Mutating an antibody against an HTH cro/C1-type domain-containing protein

Target, an HTH cro/C1-type domain-containing protein from Pseudomonadota: MSEHKATRNKDRCPSHPGAVIADILDDIDISKTEIASRLDLSRQHLYDLLAGRKPLSPQAAVKVAKALGGSPESWLRMQAAYDAWHATREVDVSHIRPIKAA

Starting antibody Fv, numbered sequentially along each chain: VH: QVQLQQSGPRLVRPSQTLSLTCAISGDSINSKSTAWSWIRQSPSRGLEWLGRTFPFYPGYNDYAVSVKSRITVNPDTSRNQFTLQLNSVTPEDTALYYCARSRFLFKEGRGYTFDYWGQGTLVTVSS VL: QSALTQPASVSGSPGQSITISCTGTSSDVERLNYINWYQQHPDKAPKVLLYEVSKRPSGVSSRFSGSKSGNTASLTISGLQAEDQADYHCSSSGLFDPPVFGGGTKLTVL

Computed backbone of the complex, before any changes:
Amino acid sequence: MSEHKATRNKDRCPSHPGAVIADILDDIDISKTEIASRLDLSRQHLYDLLAGRKPLSPQAAVKVAKALGGSPESWLRMQAAYDAWHATREVDVSHIRPIKAA
Amino acid sequence: QVQLQQSGPRLVRPSQTLSLTCAISGDSINSKSTAWSWIRQSPSRGLEWLGRTFPFYPGYNDYAVSVKSRITVNPDTSRNQFTLQLNSVTPEDTALYYCARSRFLFKEGRGYTFDYWGQGTLVTVSS
Amino acid sequence: QSALTQPASVSGSPGQSITISCTGTSSDVERLNYINWYQQHPDKAPKVLLYEVSKRPSGVSSRFSGSKSGNTASLTISGLQAEDQADYHCSSSGLFDPPVFGGGTKLTVL
């Protein structure tokens, strides 16, 4: 059991859903090859997802929810939080102004 | 052995903030695959989950819709404890409050049971 | 969140078997795979009785069994004893979905 000090502000990057899936799969006594087969994913796609190199797609979220639990919405909410954190830090909006309703 | 020890006031006046603390021994609050919840119980509503924190997975705290606008659950990893803050209480918030642990490790009897509970704190909200 | 419906009370005599139901909506069928049961004696916190429908933690008597059919999970207590008089709660907790509890069932041993 490891101890990890977590920050409580928006500067902390939310976990990629693949990291959560990896933690769940580490507790399951089934090979990654069989997991990929059961999820209808290539083995490479599964590893890329677990490493956070590829996003969890809506299609994969449905498969993950069926196989591991949760809902597609909950899994996709995790991916969206991760993506929004990165986008707000990477996208330059200094030239964009609020659009006011009259 | 895992133990959850609750503390906090037993009488709170309407419109004030209810604050409770749950101190954890025998486990780390920052354990992976672990959530820490507040649950309350009243004769009229039975057991009611209020909210939880996932300190190992930042950004994933969630709250029951019925209290979402008034509730905060905060971990304190340095003290190995977590808190409930429920703002703007009314007499309908009178209940027995529990903290509880849940874990999603498939090996250990998973399915997100609340496997350890605090002793309970009866909180009365009245003038 | 979906409600889980339990009878408010059930009763039985020592030595009999009784069954407590926990019914979800048809849209909650997948959540019924993660039904847990808790036993709560007066002035005590609930304790896990069954998890994942039918699995028993170490130390829980084999007199307690669980099953599921359709959108209803059931707790069965065989060989009813006076100590079984308690409140019984079903709960469903999907991964990262908000947990829900049933309304609770008071078991009276006559």
């Amino acid at each position: 059991m490891s101890e990890h000090k977590a920050t409580r502000n928006k500067d902390r990057c939310p976990s990629h859903p693949g990291a959560v899936i990896a933690d769940i799969l580490d507790d399951i006594d089934i090979s990654k090859t069989e997991i990929a087969s059961r999820l209808d994913l290539s083995r490479q796609h599964l590893y890329d997802l677990l490493a956070g190199r590829k996003p969890l797609s809506p299609q994969a979220a449905v498969k993950v929810a069926k196989a591991l639990g949760g809902s597609p919405e909950s899994w996709l909410r995790m991916q969206a939080a991760y993506d929004a954190w990165h986008a707000t830090r990477e996208v330059d909006v200094s030239h964009i102004r609020p659009i006011k309703a009259a | 052995q895992v133990q959850l020890q609750q503390s906090g006031p037993r009488l709170v006046r309407p419109s004030q903030t209810l604050s409770l603390t749950c101190a954890i021994s025998g486990d780390s609050i920052n354990s992976k695959s672990t959530a820490w919840s507040w649950i309350r119980q009243s004769p009229s509503r039975g057991l009611e989950w209020l909210g939880r924190t996932f300190p190992f997975y930042p950004g994933y705290n969630d709250y029951a819709v019925s209290v979402k606008s008034r509730i905060t659950v905060n971990p304190d990893t340095s003290r190995n404890q977590f808190t409930l803050q429920l703002n703007s209480v009314t007499p309908e918030d009178t209940a027995l409050y529990y903290c509880a642990r849940s874990r999603f490790l498939f090996k250990e009897g998973r399915g997100y049971t609340f496997d350890y509970w605090g002793q309970g704190t009866l909180v009365t909200v009245s003038s | 969140q979906s409600a889980l419906t339990q009878p408010a009370s059930v009763s039985g005599s020592p030595g009999q078997s009784i069954t407590i139901s926990c019914t979800g909506t048809s849209s909650d069928v997948e959540r019924l795979n993660y039904i847990n049961w808790y036993q709560q004696h007066p002035d005590k916190a609930p304790k896990v009785l069954l998890y994942e429908v039918s699995k028993r933690p170490s130390g829980v008597s084999s007199r307690f069994s669980g099953s599921k059919s359709g959108n209803t999970a059931s707790l069965t207590i065989s060989g009813l004893q006076a100590e079984d008089q308690a409140d019984y709660h079903c709960s469903s907790s999907g991964l990262f979905d908000p947990p829900v509890f049933g309304g609770g069932t008071k078991l009276t041993v006559l």

All structures and changes in binding described here come from computation, not measurement.

Step 1. Heavy-chain S28K leaves predicted affinity about the same. Neither serine nor the longer lysine makes a lasting contact with the target from this CDR-H1 position, which may explain the indifference, although the pose shifts. The starting design remains the best design so far.

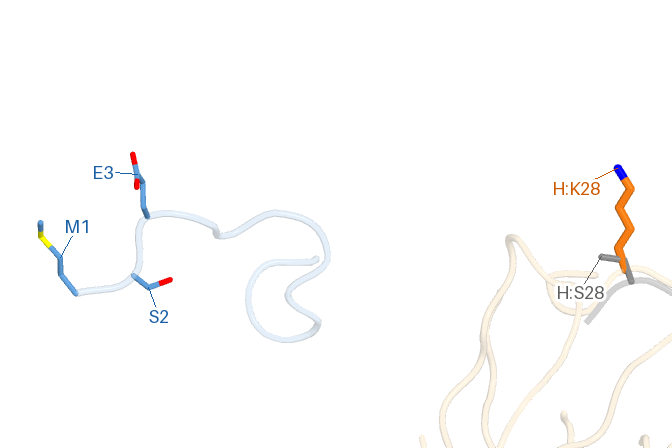
Heavy-chain S28K, with the old side chain in gray, the new one in orange and target M1, S2 and E3 in blue. In every panel, a dashed line is a polar contact in that particular model; the discussion ignores those that don't recur across predictions.

Step 2. Heavy-chain P58V is computed to be favorable and is carried forward. In CDR-H2, proline rests against target R12 alone. As the pose shifts, valine also reaches target C13 and P14, and its backbone hydrogen-bonds with that of target S15. Proline has no amide hydrogen and restricts the chain, so replacing it probably lets the two loops pair.

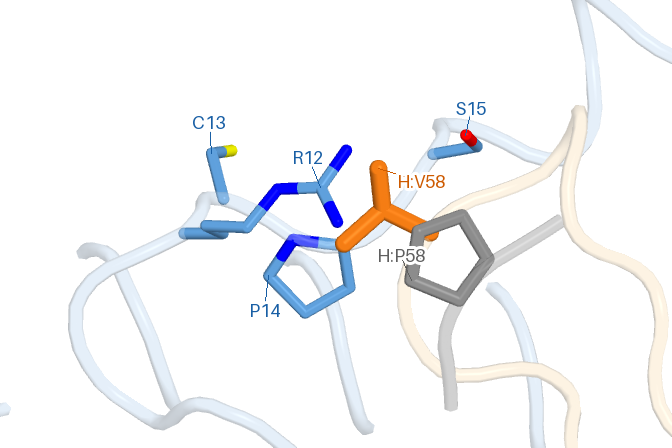
Heavy-chain P58V with target R12, C13, P14 and S15.

Step 3. Heavy-chain K32R and F106Y with light-chain L95D give a predicted loss and are dropped. Beforehand, heavy-chain K32 lies against target D23, heavy-chain F106 against target I24 and light-chain L95 against target W75. The variant cannot be placed reliably, so its contacts are unknown. A hydroxyl and a charge may suit the nonpolar contacts poorly, but no single mutation can be blamed.

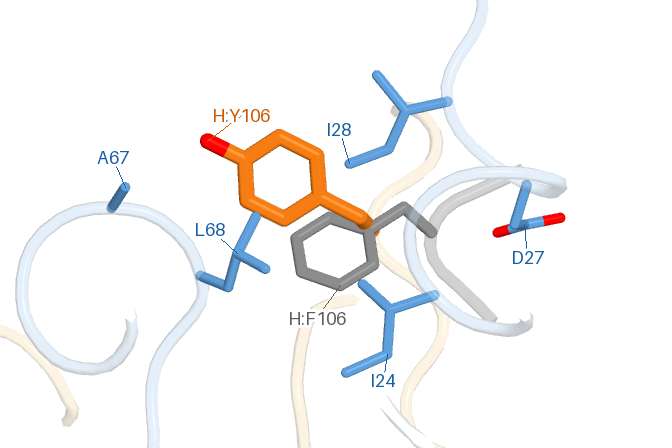
Heavy-chain F106Y with target I24, D27, I28, A67 and L68.

Step 4. With heavy-chain K32A and Y57F, predicted affinity decreases sharply, and neither is kept. Heavy-chain Y57, in CDR-H2, sits against target S15 and V20 and hydrogen-bonds to target D23. Phenylalanine lacks its hydroxyl and alanine lacks lysine's reach, so both mutations could loosen the hold on D23, though there is no dependable pose to confirm this.

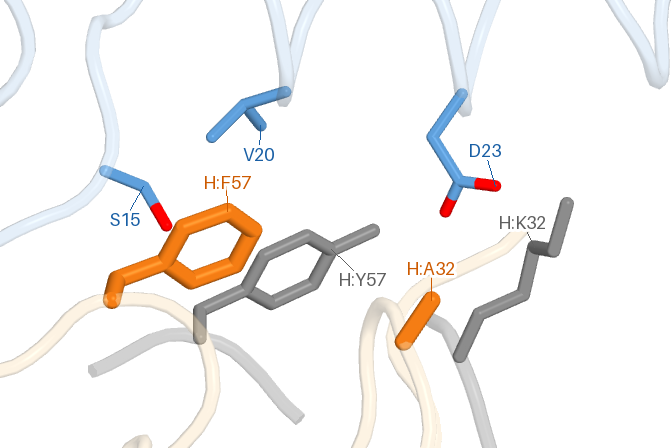
Heavy-chain Y57F and K32A with target S15, V20 and D23.

Step 5. Heavy-chain Y57S, V58P and N61P are expected to hurt badly and are set aside. The modelled complex is uncertain. Serine removes the ring that meets target V20, while proline at 58 probably undoes the pairing with target S15. Heavy-chain N61 has no stable target contact, but another proline could distort CDR-H2.

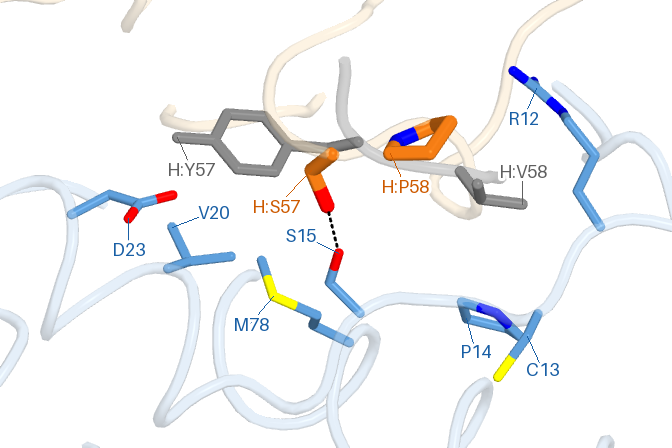
Heavy-chain V58P and Y57S with target R12 to S15, V20, D23 and M78.

Step 6. Heavy-chain Y60N with light-chain D97S is computed to be unfavorable, and the pair is discarded. The tyrosine covers target S15, V20 and M78 and hydrogen-bonds to the S15 backbone, whereas asparagine only grazes S15 and M78. The aspartate's hydrogen bonds to target S71 and S74 dwindle to a faint touch on S74. Both shorter side chains seem to lack reach, and a new contact between heavy-chain F106 and target D27 in the shifted pose does not compensate.

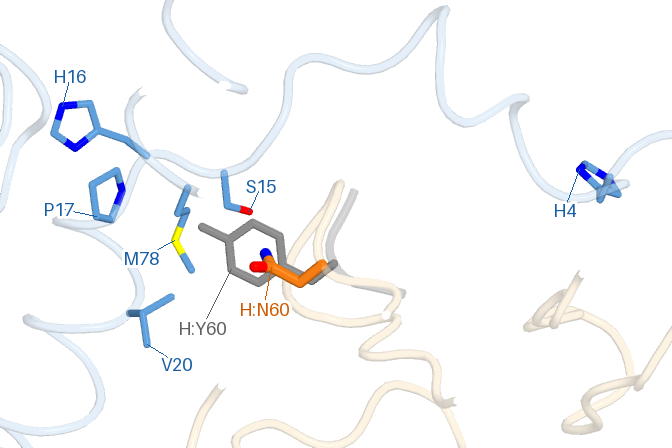
Heavy-chain Y60N with target H4, S15, H16, P17, V20 and M78.

Step 7. Heavy-chain K32A and V58P bring a large predicted loss, leaving the best design so far unchanged. No trustworthy pose emerges. Alanine presumably gives up the contact with target D23 and proline the backbone bond to target S15, but their shares cannot be separated.

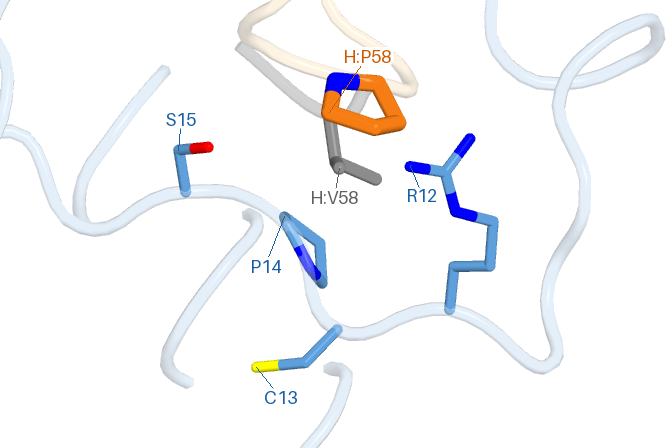
Heavy-chain V58P, overlaid on the earlier design's pose, with target R12 to S15.

Step 8. Heavy-chain Y57N is computed to be strongly unfavorable and is not kept. The variant's placement is unresolved, but this time the loss belongs to one mutation. Asparagine can form hydrogen bonds, yet is probably too small to cover target V20 while reaching target D23, as tyrosine does.

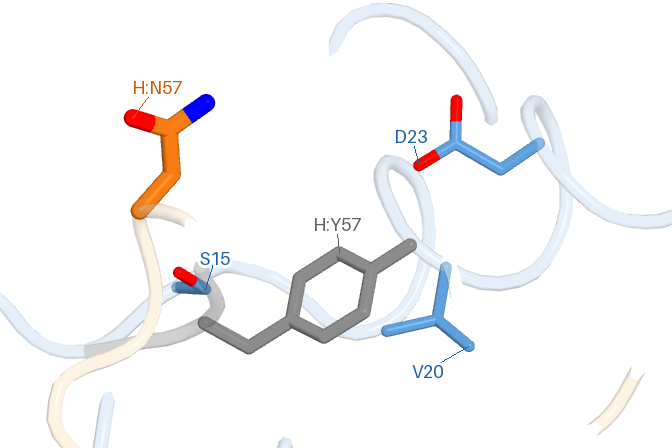
Heavy-chain Y57N, overlaid on the earlier design's pose, with target S15, V20 and D23.

Step 9. Light-chain F96Y decreases predicted affinity, so phenylalanine stays. Either ring at this CDR-L3 position nestles against target V20, W75 and M78, and the variant even adds a hydrogen bond from its backbone to target S74. The contacts do not explain the loss. One possibility is the cost of drawing a hydroxyl out of water onto a nonpolar patch.

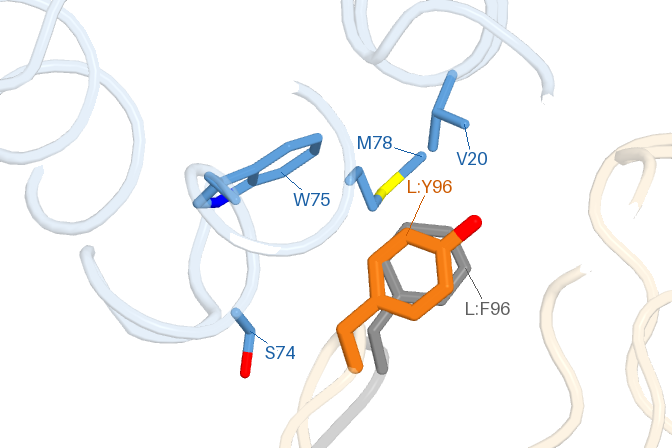
Light-chain F96Y with target V20, S74, W75 and M78.

Step 10. Together, heavy-chain K32G, V58I and Y60N are expected to hurt greatly, and none is retained. The original residues touch target D23, the loop from R12 to S15, V20 and M78, while the new ones cannot be located with confidence. Removing the lysine and tyrosine side chains is chemically more drastic than enlarging valine, but the individual effects are unknown.

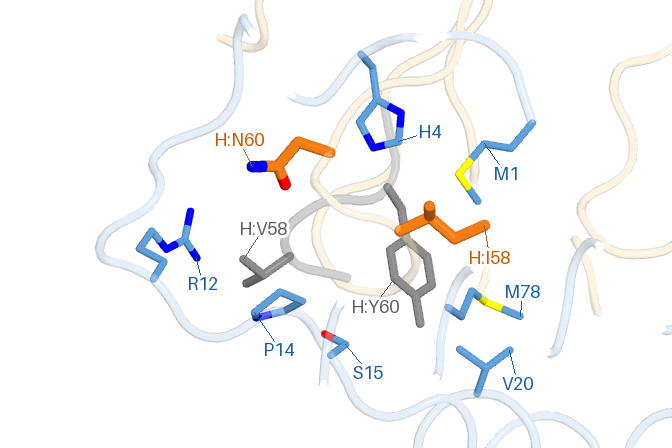
Heavy-chain V58I and Y60N, overlaid on the earlier design's pose, with target residues including R12, P14, S15, V20 and M78.

Step 11. Heavy-chain F56K and light-chain Y34P yield a large predicted gain, making this the best design so far. In CDR-H2, phenylalanine only brushes target S15 and D23, whereas lysine forms a salt bridge with D23. In CDR-L1, proline loses tyrosine's marginal contacts with target A65, K66 and G69. The pose shifts: heavy-chain K32 gains a salt bridge to target D26 and heavy-chain F106 reaches target L68, while some contacts lapse, including the bond from light-chain D97 to target S71. Added positive charge beside an acidic helix is the likeliest cause, though the mutations are not tested apart.

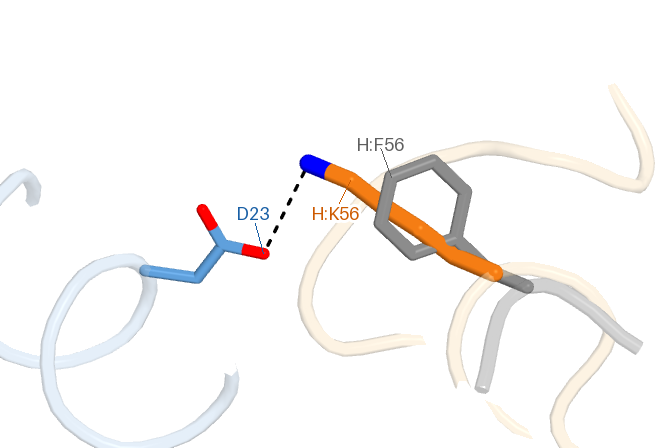
Heavy-chain F56K with target D23.

Step 12. Heavy-chain K32G is computed to be unfavorable, and lysine is retained. From CDR-H1, lysine leans on target D23 and forms salt bridges with target D26 and D27. Glycine keeps none of these, suggesting that a long, positive side chain is useful beside this acidic stretch.

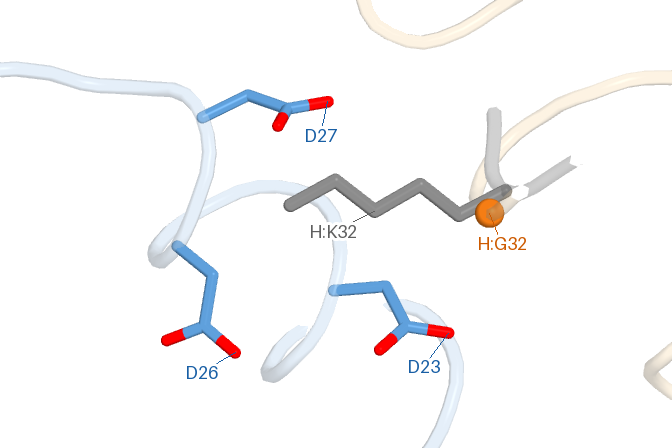
Heavy-chain K32G with target D23, D26 and D27.

Step 13. With heavy-chain S33L and V58I and light-chain P34Y, predicted affinity increases, and all three are carried forward. Serine scarcely reaches the target, whereas leucine settles against target D23 and I24. Isoleucine loses target C13 but keeps R12, P14 and the backbone pairing with S15. The restored light-chain tyrosine just skims target G69. Leucine's added packing is a plausible source of the gain, though it is not isolated.

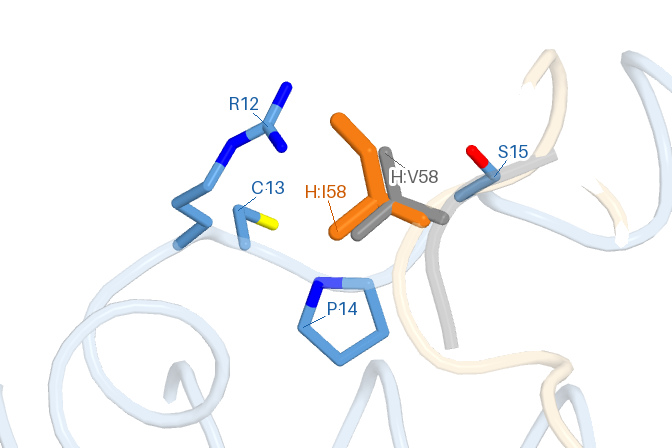
Heavy-chain V58I with target R12, C13, P14 and S15.

Step 14. Heavy-chain Y57H causes a large predicted loss and is rejected. Like tyrosine, histidine touches target V20 and hydrogen-bonds to target D23. In a shifted pose it adds contacts with target S15 and A19, but no longer packs against D23. These changes hardly explain so large a loss, though a hydrogen bond to D23 is apparently not enough.

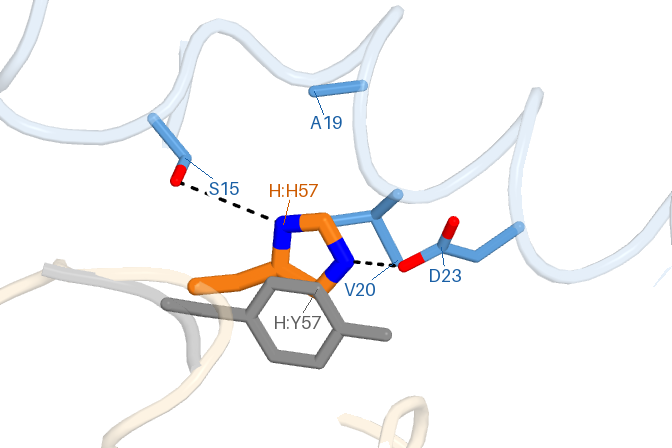
Heavy-chain Y57H with target S15, A19, V20 and D23.

Step 15. For heavy-chain Y57T, predicted affinity decreases steeply, so tyrosine stays. Threonine still touches target V20 and bonds to target S15 through its backbone, but loses target D23. The pose moves, breaking the salt bridges from heavy-chain K32 and K56 to target D27 and D23, respectively. New contacts with target A6 and R8 do not make up the difference. Tyrosine may help hold its neighbors in place against the helix.

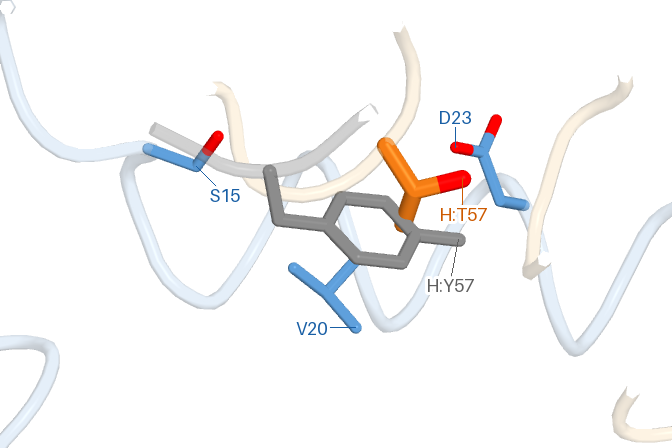
Heavy-chain Y57T with target S15, V20 and D23.

The best design overall is that of step 13. It differs from the start by heavy-chain S33L, F56K and P58I, has a confidently modelled interface and is predicted to bind far better.

Its sequence is: VH: QVQLQQSGPRLVRPSQTLSLTCAISGDSINSKLTAWSWIRQSPSRGLEWLGRTFPKYIGYNDYAVSVKSRITVNPDTSRNQFTLQLNSVTPEDTALYYCARSRFLFKEGRGYTFDYWGQGTLVTVSS VL: QSALTQPASVSGSPGQSITISCTGTSSDVERLNYINWYQQHPDKAPKVLLYEVSKRPSGVSSRFSGSKSGNTASLTISGLQAEDQADYHCSSSGLFDPPVFGGGTKLTVL

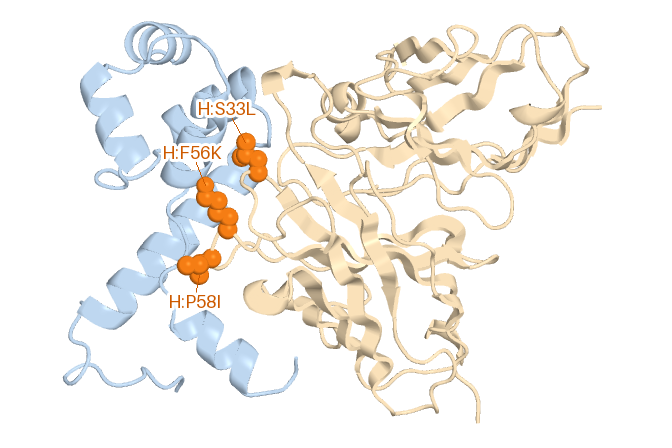
The final complex, with the target in pale blue, the antibody in pale orange and side chains that differ from the start as orange spheres.

Against this target, the predictions favor positive charge facing the acidic helix, with lysines at heavy-chain 32 and 56 beside target D23 and D27. They strongly favor tyrosine at heavy-chain 57, spanning target V20 and D23. Heavy-chain 58 suits valine or isoleucine, with a backbone free to pair with target S15, which heavy-chain Y60 also hydrogen-bonds.

Around these, the favored design sets bulky nonpolar side chains on the target's hydrophobic surface. Heavy-chain L33, F104 and F106 gather at target I24, while light-chain L95 and F96 together cover target V20, W75 and M78, and light-chain D97 adds a hydrogen bond to target S74. Of this group, only F96 is tested alone. The predictions argue against proline at heavy-chain 58, smaller residues at heavy-chain 32 or 57, and a hydroxyl on light-chain 96. Less certainly, they also disfavor shortening heavy-chain Y60 or light-chain D97, or adding polarity at heavy-chain 106 or light-chain 95.